Researcher: The target is a bacterial metal-sensing transcriptional repressor: MEIKSEVKDDLNKRLRRIEGQVRGIQNMLLEDRECRDIVTQIAAVTKAMEQVGFKMLASGLASCLQDPEKSAAEGYSLEAVEKMFLKLS

The starting binder is: STEGMTPKELKRYEAGIARPMVFVNKISELFAEIIERIKAKAHLGGEKLHKVYWREFRQVLEKAKGVLAEAEAEEAATLAQ

Structure prediction before any mutation:
Amino acid sequence: MEIKSEVKDDLNKRLRRIEGQVRGIQNMLLEDRECRDIVTQIAAVTKAMEQVGFKMLASGLASCLQDPEKSAAEGYSLEAVEKMFLKLS
Amino acid sequence: STEGMTPKELKRYEAGIARPMVFVNKISELFAEIIERIKAKAHLGGEKLHKVYWREFRQVLEKAKGVLAEAEAEEAATLAQ
Repeated sequence: MEIKSEVKDDLNKRLRRIEGQVRGIQNMLLEDRECRDIVTQIAAVTKAMEQVGFKMLASGLASCLQDPEKSAAEGYSLEAVEKMFLKLS
Repeated sequence: STEGMTPKELKRYEAGIARPMVFVNKISELFAEIIERIKAKAHLGGEKLHKVYWREFRQVLEKAKGVLAEAEAEEAATLAQ
């Protein structure tokens, strides 16, 4: 499946931000920061990662609707997109 | 390459570049909303819960088709001015 370049750039920027947030959580653990502060940051990372997953899925859906035969040949039928949605739910 | 394009062709090219992000943002928000509705019905379980998943995913399909149709209509209107 080919993701449009501007979508790919957005996803990479979000993932790099998430990487920094995870490093921040590691540092909070080393500093013995309050548990509630660490859990709050974990919740933020989890939400950010879910948003990446939903955007990936939306990109796959766009491919299925705009070029269904090519998408199906590459293993990205509407059924495959539905199964991926179930994994994120 | 945009070289040699009329102003109308360039505007269409630029809109085509921006449109995938509009689609992705709208549909990803709908996925997030639908997951919350599915969680509210998790007590159903089994085949009933699978029917809920299918129904919600079908709503995403109809919205996605609508978003694409709106984008096509907007592009056509821009080119016609």

Modeller: All structures and outcomes here are computed predictions, not measurements.

Researcher: The first candidate puts serine in place of binder Val24 and lysine in place of Leu68. Val24 touches target Val7, Lys55, Ala58 and Ser59, and Leu68 meets target Leu65 and Gln66. What happens?

Modeller: Predicted affinity falls sharply, and no reliable binding arrangement emerges. Losing hydrophobic contact is a plausible cause, though neither mutation can be blamed alone.

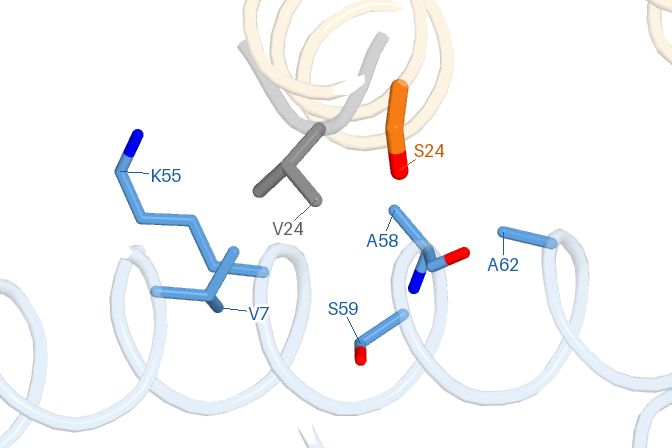
Serine (orange) in place of Val24 (gray), overlaid on the earlier pose beside target Val7, Lys55, Ala58 and Ser59 (blue). In every panel, a dashed line is a polar contact in that particular model; a bond that most other predictions lack is treated as absent in the text.

Researcher: What about aspartate in place of Pro20, which rests against target Lys4 and Glu6?

Modeller: It is predicted to bind more tightly and becomes the parent, the design that further mutations build on. Asp20 forms a salt bridge with target Lys4, which probably outweighs repulsion from nearby Glu6.

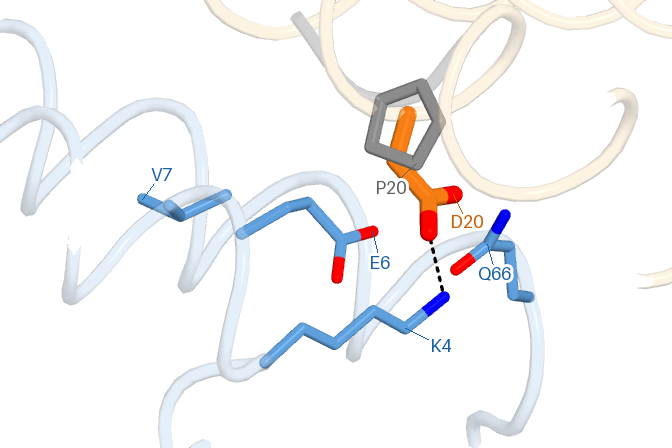
Aspartate in place of Pro20, near target Lys4 and Glu6.

Researcher: And asparagine in place of Phe57, which contacts target Val81, Glu82 and Phe85?

Modeller: This candidate badly underperforms the parent in silico. Its placement is uncertain, but a small polar amide probably cannot cover that largely hydrophobic patch.

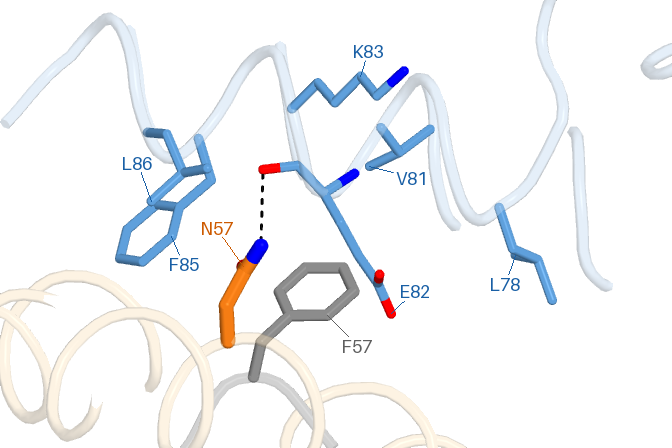
Asparagine in place of Phe57, near target Val81, Glu82 and Phe85.

Researcher: Val24 now sits against target Lys55, Ala58 and Ser59. What does alanine do in its place?

Modeller: Predicted affinity falls. Ala24 only grazes the target, suggesting that a methyl group is too small here. A salt bridge appears between binder Lys39 and target Glu50, but the valine stays.

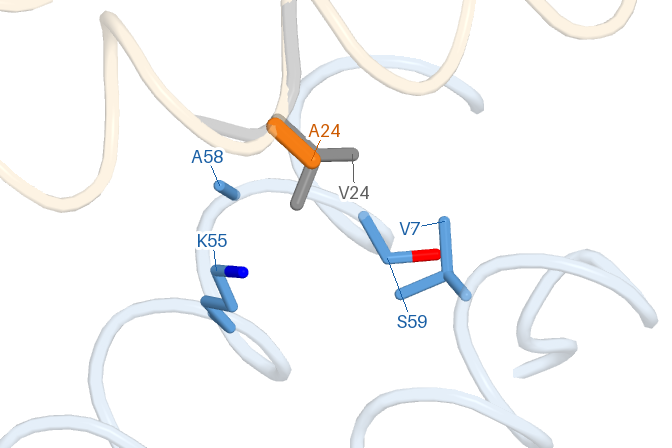
Alanine in place of Val24, near target Val7, Lys55, Ala58 and Ser59.

Researcher: How about aspartate in place of Glu36, which has no consistent contact with the target?

Modeller: Predicted affinity is essentially unchanged, and the parent keeps glutamate. Aspartate makes no lasting contact either, which probably explains the indifference.

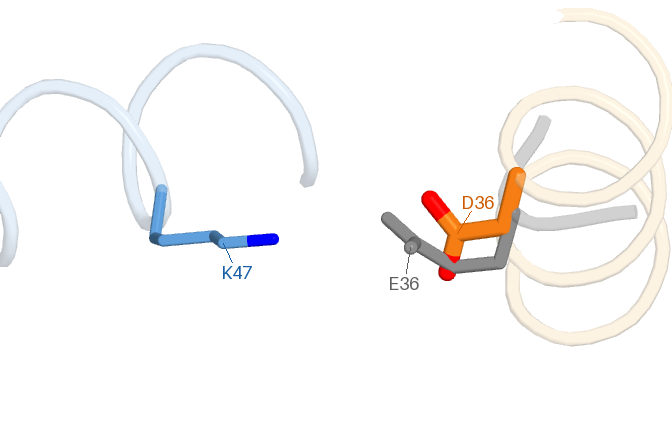
Aspartate in place of Glu36, with target Lys47.

Researcher: Suppose alanine goes in place of Asp20, the partner of target Lys4.

Modeller: That candidate is predicted to bind far more weakly, with no dependable complex. Alanine cannot form the salt bridge, which supports the idea that this charge pair helps position the binder.

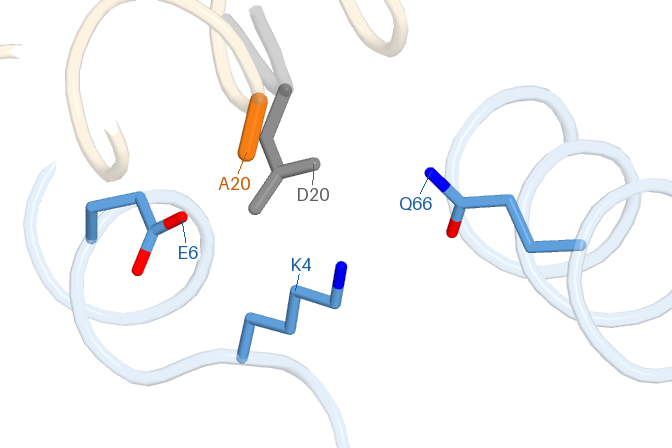
Alanine in place of Asp20, overlaid on the parent's pose beside target Lys4 and Glu6.

Researcher: What of asparagine in place of Ile35, which touches target Phe54, Phe85 and Ser89?

Modeller: It outperforms the parent in silico and is carried forward. Asn35 keeps those neighbours, while binder Lys39 gains a salt bridge to target Glu50. That may help, but the same bridge appears with Ala24, so the contacts don't fully explain the gain.

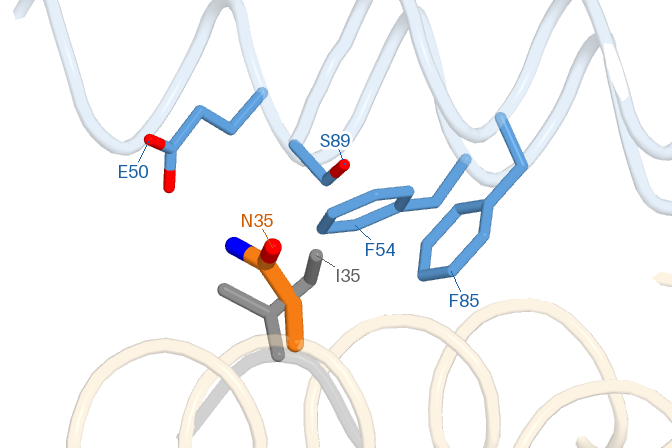
Asparagine in place of Ile35, near target Glu50, Phe54, Phe85 and Ser89.

Researcher: Next is valine in place of both Trp54 and Leu61. The tryptophan touches target Glu82, and the leucine meets the target's own Leu61.

Modeller: Predicted affinity rises, and both join the parent. Val54 hardly reaches Glu82, Val61 switches to target Leu78, and binder Lys65 gains contact with target Leu65. Smaller side chains may let the second helix settle better, though their separate effects are unknown.

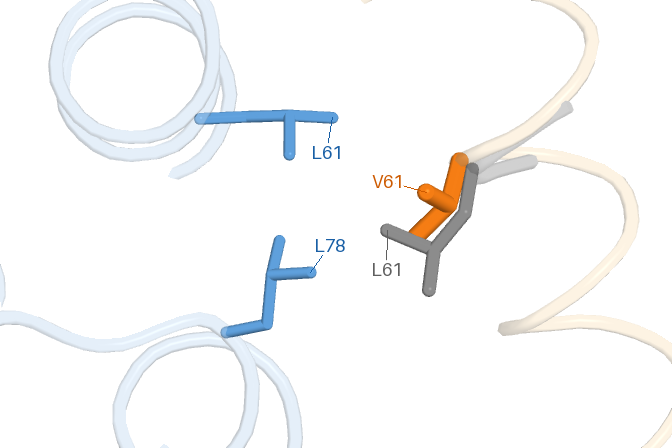
Valine in place of binder Leu61, near target Leu61 and Leu78.

Researcher: Binder Phe31 lies among target Phe54, Leu57, Leu61 and Phe85. How does isoleucine fare in its place?

Modeller: It is predicted to bind worse. Ile31 misses target Leu61, and binder Ile34 and Asn35 lose touch with target Phe85. The flat ring probably fills this hydrophobic pocket better.

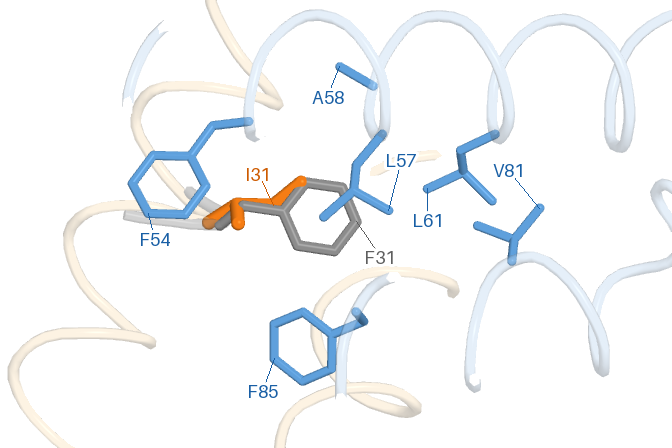
Isoleucine in place of Phe31, near target Phe54, Leu57, Leu61 and Phe85.

Researcher: And glutamine in place of Phe57, which currently touches target Val81 and Glu82?

Modeller: That underperforms in silico. Gln57 reaches target Glu82 and Phe85 but loses Val81. As with asparagine, a polar amide seems a poor substitute for the ring.

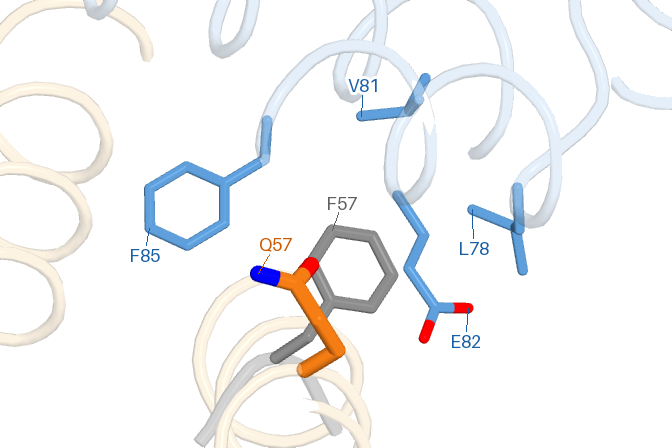
Glutamine in place of Phe57, near target Val81, Glu82 and Phe85.

Researcher: Consider lysine in place of Phe23 with leucine in place of Ile27. Phe23 covers target Leu61, Ala62 and Leu65, while Ile27 touches target Ala58.

Modeller: The pair is predicted to bind more weakly. Leu27 reaches target Ala58, Leu61 and Ala62, but Lys23 merely brushes target Gln66, and binder Val24 loses target Ala58 and Ser59. The lost packing may outweigh the new, with neither mutation isolated.

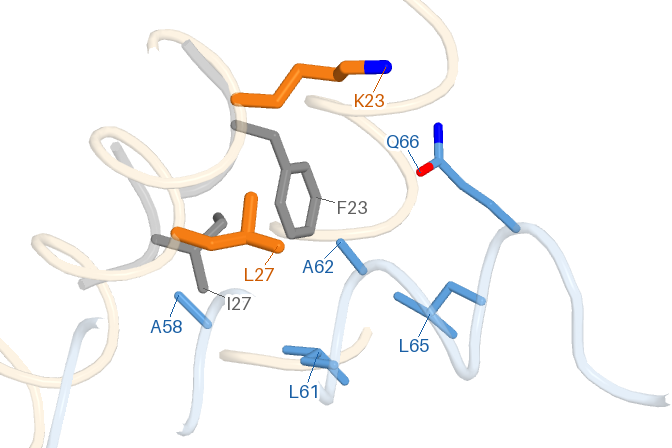
Leucine in place of Ile27 and lysine in place of Phe23, near target Ala58, Leu61, Ala62 and Gln66.

Researcher: What about valine in place of Ile27 and lysine in place of Ile38? Those isoleucines touch target Ala58 and Phe85, respectively.

Modeller: Predicted affinity falls steeply. Val27 keeps its contact, while Lys38 leaves Phe85 for target Ser89, hydrogen bonding to its backbone. Lost hydrophobic contact at position 38 may be responsible, but the valine could contribute.

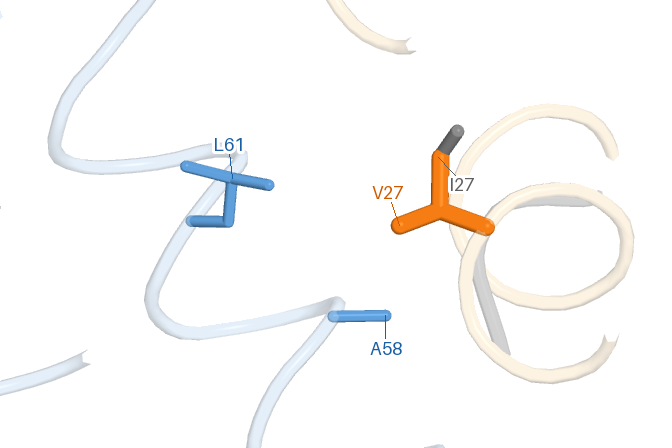
Valine in place of Ile27, near target Ala58 and Leu61.

Researcher: And tryptophan in place of Val60, which only skims target Leu61?

Modeller: It is predicted to bind far worse. Trp60 contacts target Leu57, Ala58, Leu61 and Phe85, but binder Phe23 and Phe31 lose target Leu61, and binder Val24 loses Ala58. The bulky ring appears to crowd out the first helix.

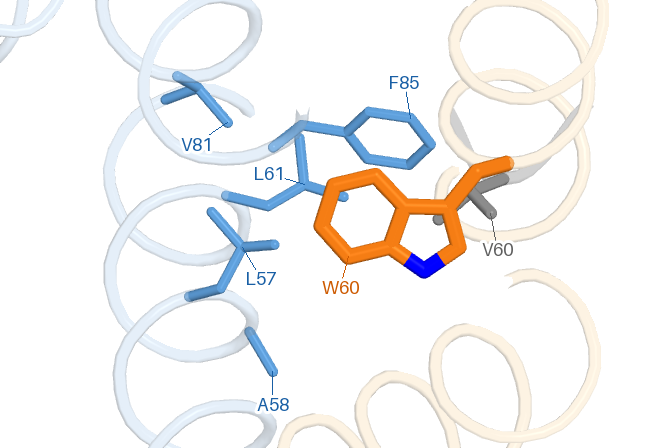
Tryptophan in place of Val60, near target Leu57, Ala58, Leu61 and Phe85.

Researcher: Take arginine in place of Ile27, beside target Ala58, and glutamate in place of Lys39, which pairs with target Glu50.

Modeller: Together they underperform by a wide margin in silico, giving no trustworthy placement. Arginine may bury a charge against a nonpolar surface, and glutamate may repel Glu50. Either or both could matter.

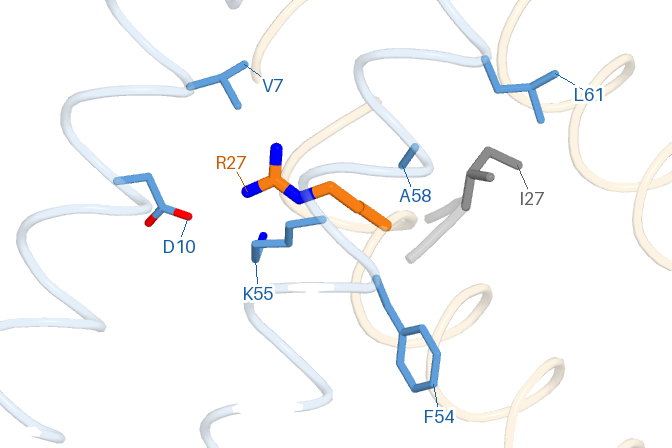
Arginine in place of Ile27, overlaid on the parent's pose beside target Phe54, Lys55, Ala58 and Leu61.

Researcher: How about leucine in place of Phe23 and lysine in place of Val24? The ring contacts target Leu61, Ala62 and Leu65, and the valine target Lys55, Ala58 and Ser59.

Modeller: This candidate is predicted to bind much more weakly, and its position on the target is unresolved. A long positive side chain beside target Lys55 is a plausible problem, though leucine's share is unknown.

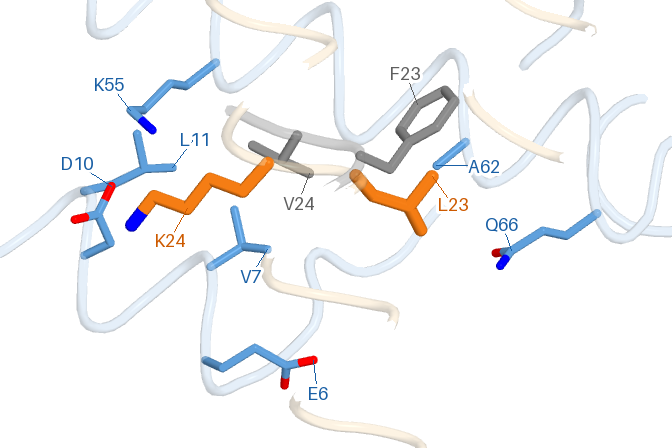
Leucine in place of Phe23 and lysine in place of Val24, overlaid on the parent's pose beside target Val7, Lys55 and Ala62.

Researcher: What does tryptophan do in place of Phe31, amid target Phe54, Leu57, Leu61 and Phe85?

Modeller: Predicted affinity falls a long way. Trp31 keeps those contacts and adds target Ala58, yet binder Ile34 and Asn35 lose target Phe85. Taken with the isoleucine result, this suggests a pocket sized for phenylalanine.

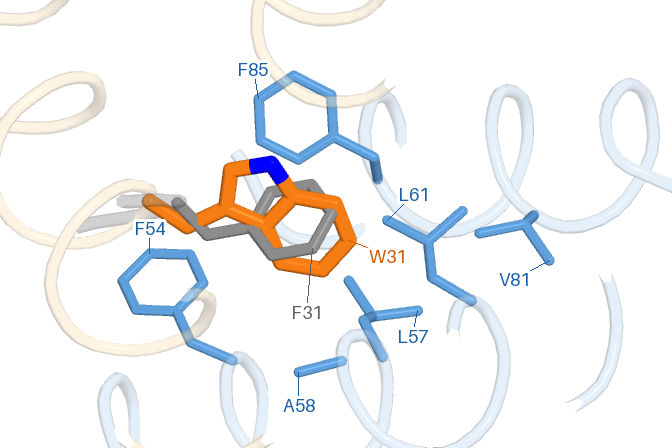
Tryptophan in place of Phe31, near target Phe54, Leu57, Ala58, Leu61 and Phe85.

Researcher: And valine in place of Phe23 with lysine in place of Tyr53? Phe23 meets target Leu61, Ala62 and Leu65. Tyr53 lies against target Glu82, Phe85 and Leu86, hydrogen bonding to the backbones of Glu82 and Leu86.

Modeller: The candidate is predicted to bind better, and both mutations are kept. Val23 just grazes target Ala62, while Lys53 touches target Leu86 and Ser89 and hydrogen bonds to the latter's backbone. Binder Ser28 gains a hydrogen bond to the backbone of target Lys55, and binder Val24 and Phe31 pick up target Val7 and Ala58, respectively. The first helix may sit better, but neither mutation earns the credit alone.

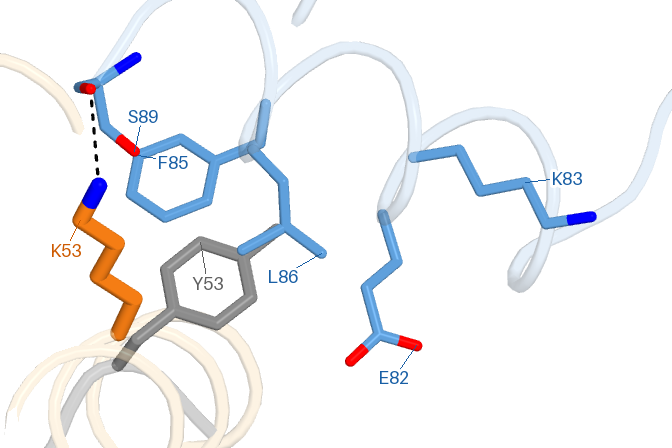
Lysine in place of Tyr53, near target Glu82, Phe85, Leu86 and Ser89.

Researcher: Which design is best overall?

Modeller: That one, which far outperforms the start in silico. It carries Asp20, Val23, Asn35, Lys53, Val54 and Val61: STEGMTPKELKRYEAGIARDMVVVNKISELFAEINERIKAKAHLGGEKLHKVKVREFRQVVEKAKGVLAEAEAEEAATLAQ

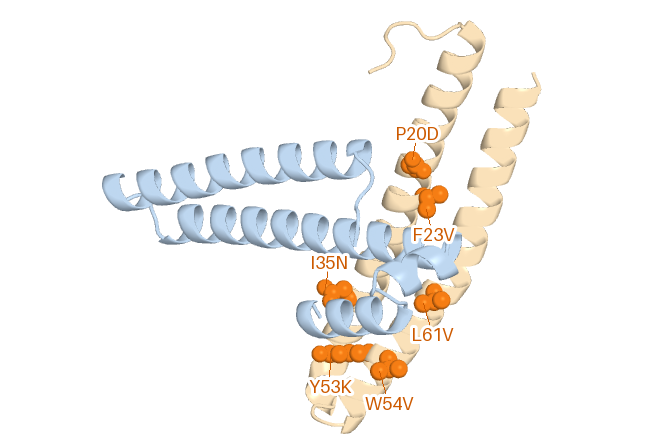
The final complex, with the target pale blue, the binder pale orange and side chains that differ from the start as orange spheres.

Researcher: So what does this target want from a binder?

Modeller: The predictions favor a closely fitted hydrophobic centre. Binder Phe31 sits among target Phe54, Leu57, Leu61 and Phe85, binder Phe57 covers the patch around target Val81, and binder Val24 and Ile27 lie along target Lys55 to Ser59. At the edges they favor complementary charges: aspartate at 20 for target Lys4 and, less certainly, lysine at 39 for target Glu50. Asparagine suits position 35, while valines at 23, 54 and 61 and lysine at 53 have support only from paired mutations.

They disfavor alanine at 20 or 24, polar amides at 57, a smaller or larger replacement for Phe31, tryptophan at 60 and, tentatively, positive charges at 24, 27 or 38. Extra contacts from a bulky residue seem not to pay when its neighbours lose theirs.